Mutating an antibody Fv against an NADP-dependent malic enzyme-like protein

The target is an NADP-dependent malic enzyme-like protein from Gallionella, possibly one domain of it: MPHNHTAILYDHIRFLNSAMQTFQYQPTEQHRAALTATMKNYREAVSRGLAISRAIPPPLEPADNLSDYYRRELNEAMIQFKALPEDGWEALDRLTTGYIKAVQQGKIRP

The starting Fv, numbered sequentially along its heavy (H:) and light (L:) chains, with unprefixed residues belonging to the target: VH: QVQLVQSGAEVKKPGSSVKVSCKVSGGYVIHLYMNWVRQAPGQGLEWMGRIDFYDGTANYAQKFQGRVTITADESTSTAYMELSSLRSEDTAVYYCARQRQSYYLGIWGQGTMVTVSS VL: DIQMTQSPSSLSASVGDRVTITCQASQDIRRYLNWYQHKPGKAPNLLISDASTLQTGVPSRFSGSGSGTHFTFTISSLQPEDIATYYCQHGGKSLPWTFGQGTKLEIK

This is the structural model for those sequences.
Amino acid sequence: MPHNHTAILYDHIRFLNSAMQTFQYQPTEQHRAALTATMKNYREAVSRGLAISRAIPPPLEPADNLSDYYRRELNEAMIQFKALPEDGWEALDRLTTGYIKAVQQGKIRP
Amino acid sequence: QVQLVQSGAEVKKPGSSVKVSCKVSGGYVIHLYMNWVRQAPGQGLEWMGRIDFYDGTANYAQKFQGRVTITADESTSTAYMELSSLRSEDTAVYYCARQRQSYYLGIWGQGTMVTVSS
Amino acid sequence: DIQMTQSPSSLSASVGDRVTITCQASQDIRRYLNWYQHKPGKAPNLLISDASTLQTGVPSRFSGSGSGTHFTFTISSLQPEDIATYYCQHGGKSLPWTFGQGTKLEIK
């Protein structure tokens, strides 16, 4: 049962990617809130020492579309936040907000 | 591959201005910063300023405040650095450098030589 | 503004030597310290970010350490292709960003 185990950084990246796909496919308020909660849960896990880092370099390939771009930038910002938590939240918050707006405005489709 | 492609070398007279462009090829520019760094002959690297593509906010080193203007055009994925009232000591190679969500300069343009001579 | 002072300004070493370059910040910059390699005719190349994080594709003989005001960059076994000028640079939210004056590394 994963509730009492420390999740590695890669698992948190997968949780976020899954929540993004869900919101992108069906952009309801419930799915938006779940996406936001995923990021807040990651912030909490980092602050409590429960996100164990293995070095995961950011993807170097060009983004094929806007959705891939946001996924890459969010993954990079998660890595940066884990490395330097005291100053990294702003980037995560800006990117999450920007992604949500892009989906809601129809710039990112399922 | 993401690349930063800068405009070509320029020869300028003292008192004039130069505008160097830096185009991001192979990627998006939303939520990144473009930094400008120069190197005069025999000297070290010198940070001049940066621009946030997201909201157009620019920041400048005090030495250049009032002479440098950094702008960005998201629609063409291009940043510009304009330096006015040129002096001979402004002769340098000017680099653009991309900053993502971190506090370092991971990808650099090829450099633009600007020569200021009478 | 934060001043970055590198030591030494130049150095000459033999292939296989351990090379150490230091960087001093005029104020506490926590771990916001990056190291760049600059070879003539090329753009600077980021080697190490945030004091100690080795960038992708950078050989493991390069390393960095430190926090606060004192930082160290090390090449564990110098190779001929490591001839370059090396720069430290403080990053972070505080602007302007500044570079150290550089360390020119030559092979004996």
């Amino acid at each position: 049962m994963p509730h009492n185990h420390t999740a590695i950084l890669y698992d948190h990246i997968r949780f976020l990617n899954s929540a993004m796909q869900t919101f992108q496919y069906q952009p309801t308020e419930q799915h938006r809130a779940a996406l936001t909660a995923t990021m807040k849960n990651y912030r909490e896990a980092v602050s409590r020492g429960l996100a164990i880092s293995r070095a995961i370099p950011p993807p170097l390939e060009p983004a094929d579309n806007l959705s891939d771009y946001y996924r890459r930038e969010l993954n990079e910002a998660m890595i940066q936040f884990k490395a330097l938590p005291e100053d990294g939240w702003e980037a995560l918050d800006r990117l999450t907000t920007g992604y949500i707006k892009a989906v809601q405005q129809g710039k990112i489709r399922p | 591959q993401v690349q930063l492609v800068q405009s070509g070398a320029e020869v300028k007279k003292p008192g004039s201005s130069v505008k160097v462009s830096c185009k991001v090829s192979g990627g998006y520019v939303i939520h990144l910063y473009m930094n400008w760094v120069r190197q005069a002959p025999g000297q070290g690297l010198e940070w001049m300023g940066r621009i946030d593509f997201y909201d157009g906010t620019a920041n400048y080193a005090q030495k250049f405040q009032g002479r440098v203007t950094i702008t960005a055009d998201e629609s063409t994925s291009t940043a510009y650095m304009e330096l006015s009232s040129l002096r001979s000591e402004d002769t340098a190679v000017y680099y653009c450098a991309r900053q993502r969500q971190s506090y370092y300069l991971g990808i650099w343009g090829q450099g633009t030589m600007v020569t200021v001579s009478s | 503004d934060i001043q970055m002072t590198q030591s030494p300004s130049s150095l000459s070493a033999s292939v296989g030597d351990r090379v150490t370059i230091t960087c001093q910040a005029s104020q506490d910059i926590r771990r916001y310290l990056n190291w760049y390699q600059h070879k003539p005719g090329k753009a600077p190349n980021l080697l190490i970010s945030d004091a100690s994080t080795l960038q992708t594709g950078v050989p493991s003989r390069f390393s960095g350490s430190g926090s606060g005001t004192h930082f160290t960059f090390t090449i564990s076994s110098l190779q001929p292709e490591d001839i370059a000028t090396y720069y430290c640079q403080h990053g972070g939210k505080s602007l302007p960003w500044t570079f150290g004056q550089g360390t020119k590394l030559e092979i004996k």

All structures and binding effects described here are computed, and none has been measured.

The first mutant changes L:Arg31 to Met and L:Lys93 to Arg. L:Arg31 hydrogen-bonds to the Ala83 backbone, while L:Lys93 rests against Asp87 and forms a salt bridge with Glu90. Would you keep this mutant or drop it?

Prediction: Either way; binding hardly shifts, and the starting design remains the reference. L:Met31 trades the hydrogen bond for contact with Leu84. L:Arg93 keeps the lysine's contacts, as suits another long, positive side chain.

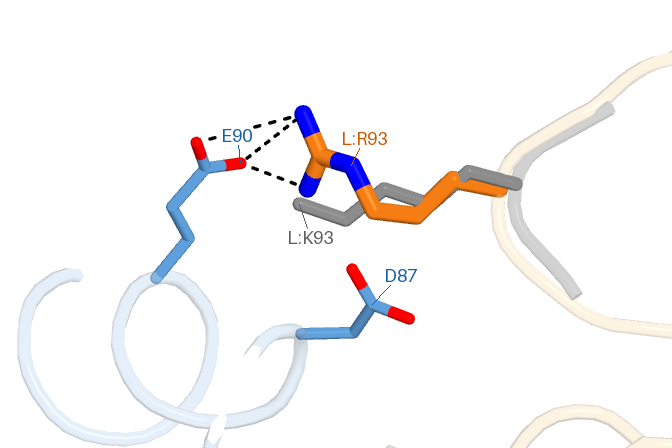
L:Lys93 to Arg beside Asp87 and Glu90, with the old side chain gray, the new one orange and target residues blue. Throughout, dashed lines are the polar contacts of just the one model drawn; the discussion ignores those that don't recur across predictions.

The next mutant changes L:Arg31, the partner of Ala83, to Leu, and L:Thr56, which has no steady target contact, to Ser. Would it lose grip on the target?

Prediction: No, its grip stays about the same, and the reference stands. L:Leu31 leans on Leu84, and L:Ser56 makes no lasting contact. Hydrophobic packing seems a fair exchange for the arginine's hydrogen bond.

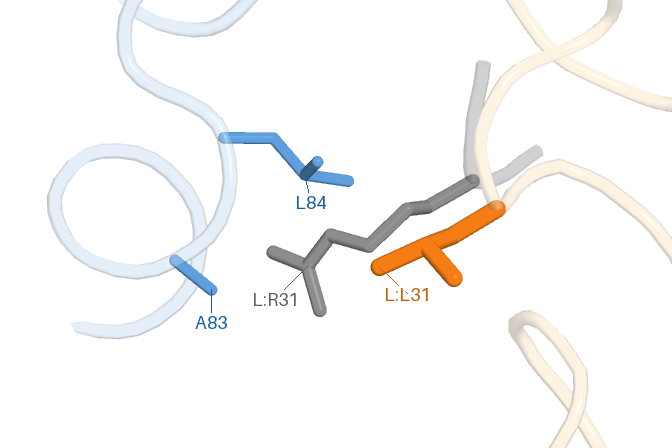
L:Arg31 to Leu, with Ala83 and Leu84.

H:Ile30 lies against Tyr69 and hydrogen-bonds to it through its own backbone. H:Arg100, in CDR-H3, forms a salt bridge with Glu73 but sits near the like-charged Arg72. What consequence does changing H:Ile30 to Phe and H:Arg100 to Gln have for binding?

Prediction: Binding becomes much weaker, and the mutant is dropped. It cannot be placed reliably on the target, so its contacts are unknown. Glutamine cannot form the salt bridge, and phenylalanine may crowd Tyr69; either could be responsible.

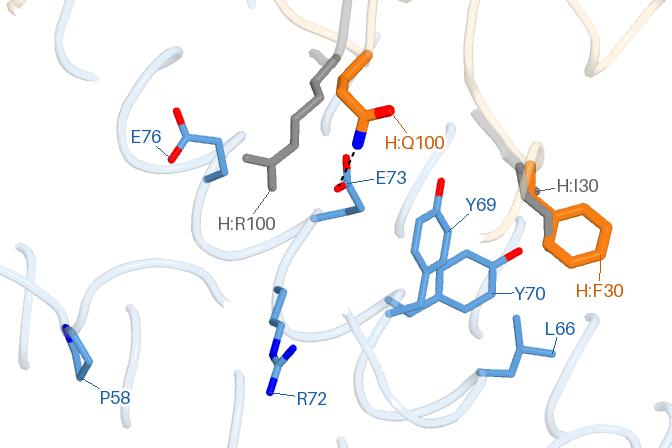
H:Ile30 to Phe and H:Arg100 to Gln, with target residues including Tyr69, Arg72 and Glu73.

H:Tyr28, in CDR-H1, covers Ala63, Asn65, Leu66 and Tyr69 and hydrogen-bonds to the Leu66 backbone. H:Ser102 hydrogen-bonds to Glu76 and Gln80. Is binding preserved, improved or reduced on changing H:Tyr28 to Ile and H:Ser102 to Pro?

Prediction: Greatly reduced, with no trustworthy bound structure, so the reference stays. Both hydroxyls disappear, isoleucine offers less surface than the ring, and proline may distort CDR-H3.

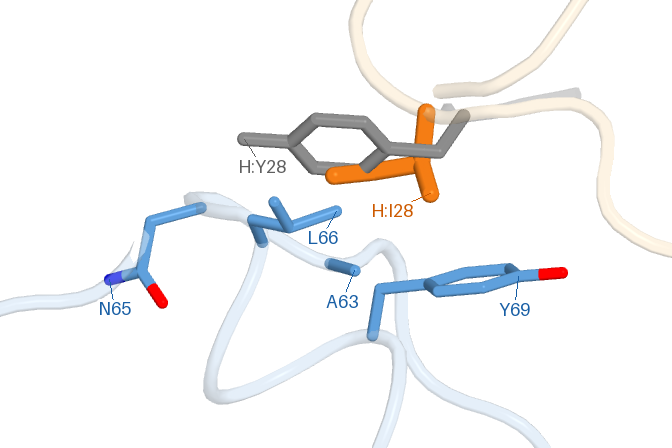
H:Tyr28 to Ile, with Ala63, Asn65, Leu66 and Tyr69.

H:Gly26 has no regular contact with the target, whereas H:Arg100 pairs with Glu73. Does changing H:Gly26 to Met and H:Arg100 to Val help or hurt?

Prediction: It hurts badly, leaves the binding position uncertain, and is discarded. Valine is short and uncharged, a poor substitute beside a glutamate. Losing glycine's flexibility could also disturb CDR-H1.

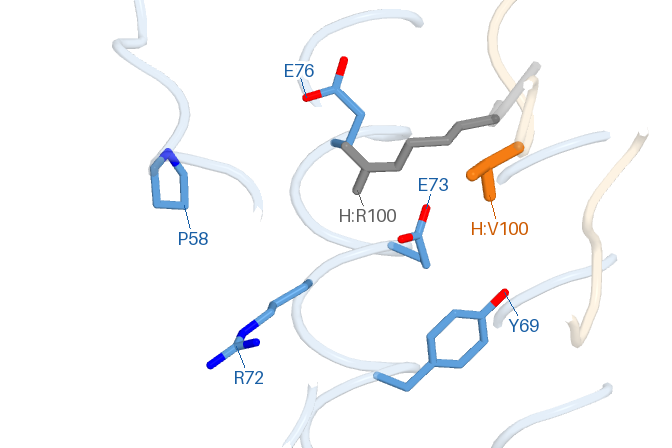
H:Arg100 to Val, with target residues including Arg72, Glu73 and Glu76.

Another mutant changes H:Arg100 to His and H:Ser102 to Thr, altering the salt bridge to Glu73 and the residue that bonds to Glu76 and Gln80. Would you keep it or drop it?

Prediction: Drop it; binding suffers severely, and no dependable complex emerges. Threonine retains a hydroxyl, but histidine is shorter than arginine and mostly neutral. Every mutant lacking H:Arg100 has fared very poorly, which suggests its charge and reach matter, although it is never changed alone.

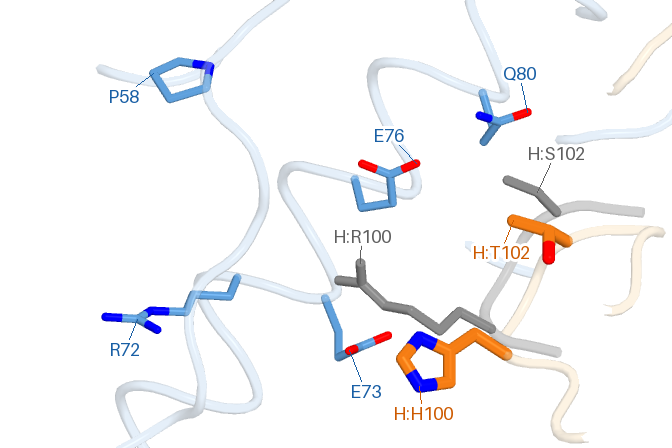
H:Arg100 to His and H:Ser102 to Thr, with target residues including Glu73, Glu76 and Gln80.

H:Val29 only brushes Tyr69, and H:Tyr104 grazes Glu76 and Gln80. If both were changed to Ile, would the Fv lose grip?

Prediction: No, its grip is about the same, and the reference is unchanged. H:Ile29 still just reaches Tyr69, and H:Ile104 has no consistent contact. Hydrogen bonds from H:Ser102 to Gln80 and from H:Tyr103 to the Asp87 backbone vanish, so these may contribute little.

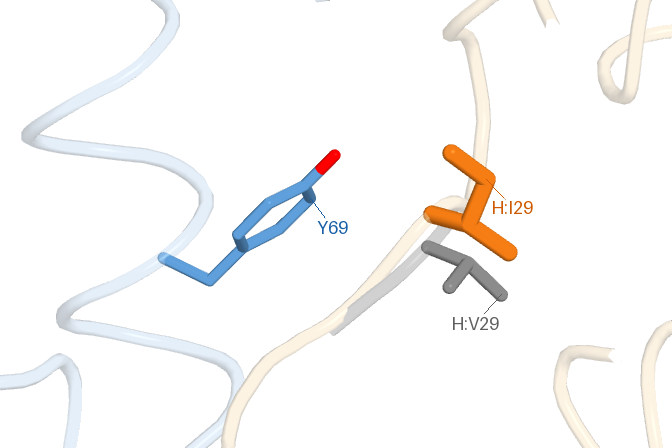
H:Val29 to Ile, beside Tyr69.

H:Tyr28 spreads over the patch around Leu66, and H:Tyr103 hydrogen-bonds to the Asp87 backbone. What does changing H:Tyr28 to Thr and H:Tyr103 to Leu do to binding?

Prediction: Binding becomes far weaker, with no credible placement on the target, and the mutant is set aside. The bond to Asp87 has just looked dispensable, so the loss of one or both aromatic rings is the likelier cause.

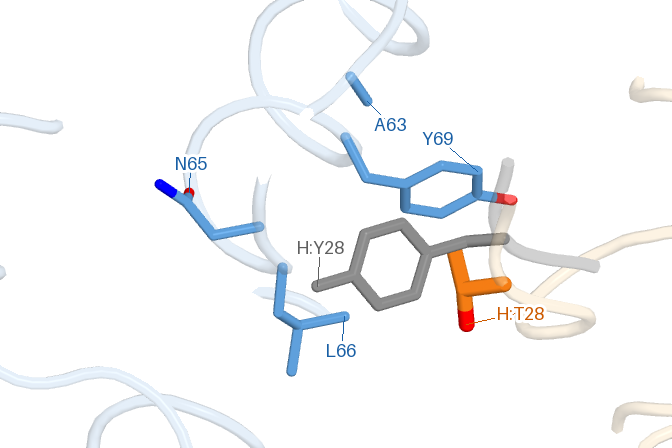
H:Tyr28 to Thr, with Ala63, Asn65, Leu66 and Tyr69.

H:His31 hydrogen-bonds to Tyr70 and nestles against it and Leu95. L:Asp50 skims Gln80 and Leu84. Is binding preserved, improved or reduced on changing H:His31 to Asn and L:Asp50 to His?

Prediction: Roughly preserved, so the reference holds. H:Asn31 keeps Leu95 but loses Tyr70, and L:His50 settles against Leu84. H:Gln101 gains a hydrogen bond to the Glu73 backbone, while L:Arg30 loses its salt bridge to Asp87 and L:Arg31 its bond to Ala83. Gains and losses may cancel.

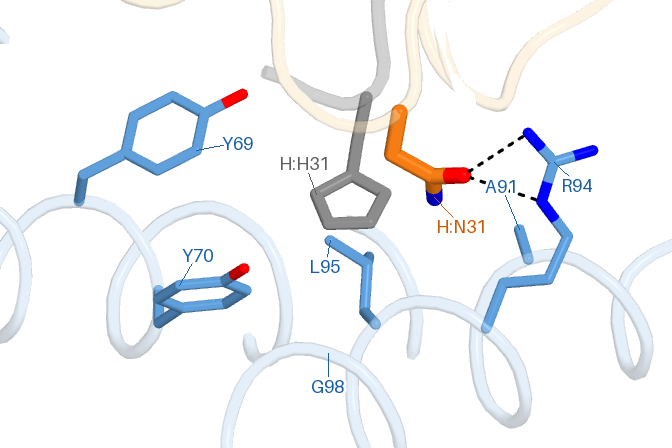
H:His31 to Asn, with target residues including Tyr70, Arg94 and Leu95.

H:Tyr103 bonds to the backbone of Asp87, in a target loop. L:Tyr32 also hydrogen-bonds to Asp87 and lies against Leu84. Does changing H:Tyr103 to Phe and L:Tyr32 to His help or hurt?

Prediction: It helps, and this mutant becomes the reference. H:Phe103 gives up the hydrogen bond and presses against Asp87. L:His32 leaves Leu84 but both bonds to and touches Asp87. H:Ser102 loses its bond to Gln80. The smaller rings may fit more snugly around the aspartate, though neither can be credited alone.

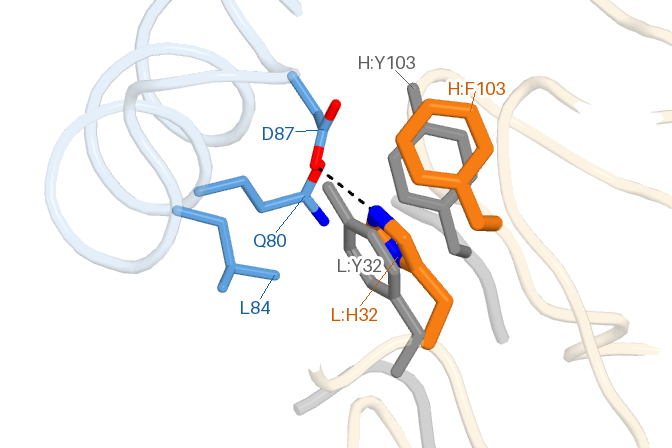
L:Tyr32 to His and H:Tyr103 to Phe, with Gln80, Leu84 and Asp87.

In the new reference, H:His31 contacts Tyr69, Tyr70 and Leu95 and hydrogen-bonds to both tyrosines, reaching Tyr69 through its backbone. H:Leu32 has no stable target contact. Would you keep or drop a mutant changing H:His31 to Met and H:Leu32 to Ser?

Prediction: Keep it; binding improves, making this the reference. H:Met31 lies among Tyr70, Arg94, Leu95 and Gly98, and its backbone bonds to Arg94. H:Ser32 lightly touches Tyr69 and Arg94. H:Ile30 gains contact with Tyr70 and a backbone bond to Tyr69, while H:Tyr33 switches from bonding with Arg94 to resting on it. Flexible, nonpolar methionine plausibly suits this niche between helices, and the smaller serine may let the loop adjust.

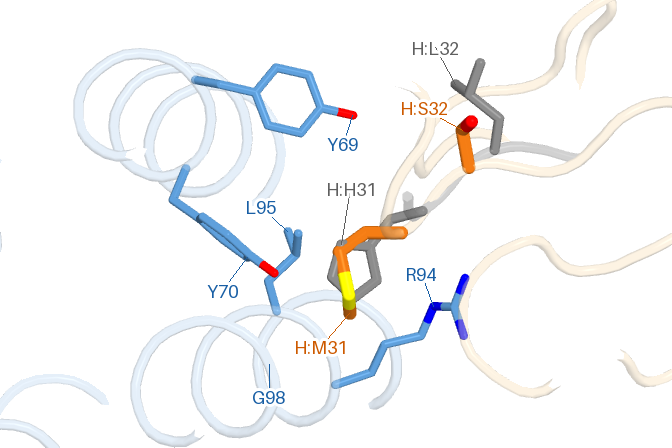
H:His31 to Met and H:Leu32 to Ser, with Tyr69, Tyr70, Arg94, Leu95 and Gly98.

H:Gln101 hydrogen-bonds to Glu73 and touches Leu95, while H:Ser102 now scarcely meets Gln80. Would changing H:Gln101 to Phe and H:Ser102 to Tyr loosen the grip?

Prediction: No, the grip tightens, and this mutant takes over as the reference. H:Phe101 sits among Glu73, Glu76, Ala77, Gln80, Ala91 and Leu95. H:Tyr102 stretches along Glu76 and Gln80 and hydrogen-bonds to Glu76. The backbone bond to Tyr69 passes from H:Ile30 to H:Met31. The rings probably fill space the old side chains left open, with the alanines and leucine offering phenylalanine a hydrophobic floor.

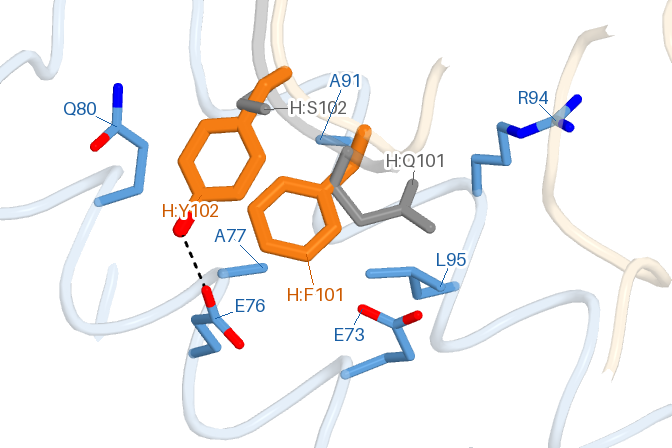
H:Gln101 to Phe and H:Ser102 to Tyr, with target residues including Glu76, Ala77, Gln80, Ala91 and Leu95.

Neither L:Thr53 nor L:Leu54, in CDR-L2, makes steady contact with the target. What follows from changing L:Thr53 to Ser and L:Leu54 to Arg?

Prediction: Binding is essentially unchanged, and the reference stays. The new residues also stand clear of the target, which probably explains why even an added charge matters so little.

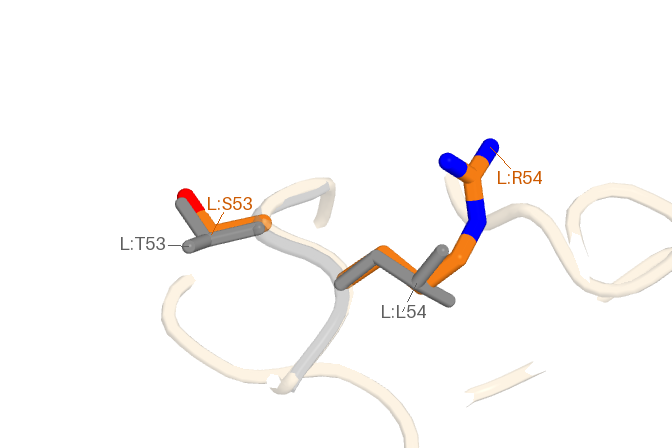
L:Thr53 to Ser and L:Leu54 to Arg, with no target residue near enough to be drawn.

H:Tyr28 contacts Asn65, Leu66 and Tyr69 and bonds to the Leu66 backbone, while H:Tyr33 rests on Arg94. Is binding preserved, improved or reduced on changing H:Tyr28 to Leu and H:Tyr33 to Phe?

Prediction: Reduced, so the mutant is dropped. H:Leu28 keeps Leu66 and Tyr69 but loses Asn65 and the hydrogen bond. H:Phe33 still meets Arg94, but H:Tyr54 slips off Arg94 and Gly98, and H:Met31 off Gly98. The missing H:Tyr28 is a plausible cause, given the earlier mutants there, though H:Phe33 may contribute.

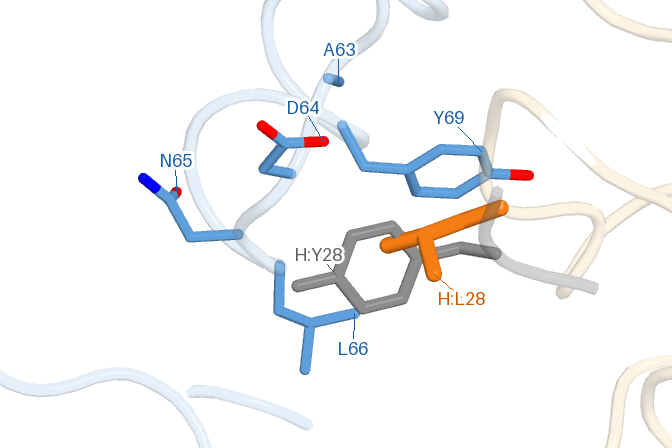
H:Tyr28 to Leu, with target residues including Asn65, Leu66 and Tyr69.

H:Met31 spans Tyr69, Tyr70, Arg94, Leu95 and Gly98, and H:Phe101 occupies the pocket by Ala77, Ala91 and Leu95. Does changing H:Met31 to His and H:Phe101 to Tyr help or hurt?

Prediction: It hurts greatly, and the reference stands. H:His31 hydrogen-bonds to Tyr70 and Arg94 but loses Gly98. H:Tyr101 bonds to the backbones of Glu73 and Ala77 but no longer lies snugly against Glu73, Glu76 or Gln80. Burying polar groups may cost more than these bonds return, though the contacts do not fully explain so large a drop.

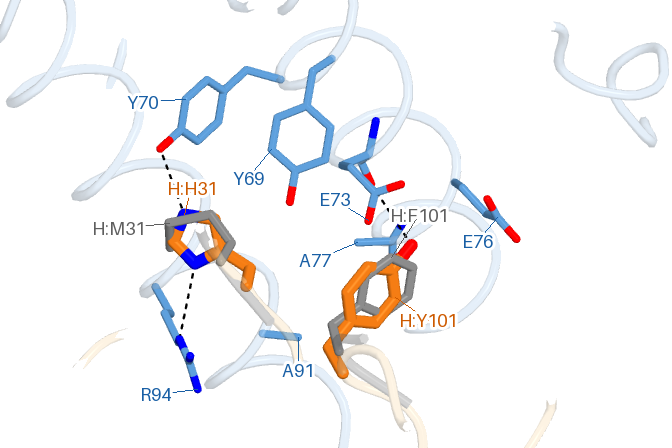
H:Met31 to His and H:Phe101 to Tyr, with target residues including Tyr70, Glu73, Ala77 and Arg94.

The best design carries H:Met31, H:Ser32, H:Phe101, H:Tyr102, H:Phe103 and L:His32, and is predicted to bind far better than the start, with a confidently modelled interface: VH: QVQLVQSGAEVKKPGSSVKVSCKVSGGYVIMSYMNWVRQAPGQGLEWMGRIDFYDGTANYAQKFQGRVTITADESTSTAYMELSSLRSEDTAVYYCARQRFYFYLGIWGQGTMVTVSS VL: DIQMTQSPSSLSASVGDRVTITCQASQDIRRHLNWYQHKPGKAPNLLISDASTLQTGVPSRFSGSGSGTHFTFTISSLQPEDIATYYCQHGGKSLPWTFGQGTKLEIK

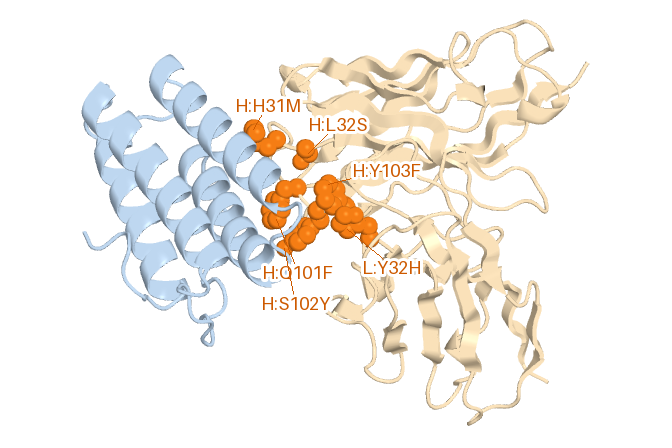
The whole final complex, with the target pale blue, the binder pale orange and side chains that differ from the start as orange spheres.

What does this target want from a binder? The predictions favor nonpolar packing between its helices: methionine at H:31 and phenylalanine at H:101, both reaching Leu95, accompanied by a small H:Ser32 and by H:Tyr102 along Glu76 and Gln80. They favor keeping H:Tyr28 over Leu66 and Tyr69, and H:Phe103 and L:His32 around Asp87. Complementary charges surround this core: H:Arg100 with Glu73 and Glu76, and, less thoroughly explored, H:Asp52 with Arg94, L:Arg30 with Asp87 and L:Lys93 with Glu90.

Because the mutations come in pairs, individual roles remain inferences. Still, the predictions argue against removing the charge at H:100, shrinking H:Tyr28, or making H:31 and H:101 more polar together for the sake of hydrogen bonds. The substitutions tried at L:31, L:53, L:54 and L:56 are expected to make little difference.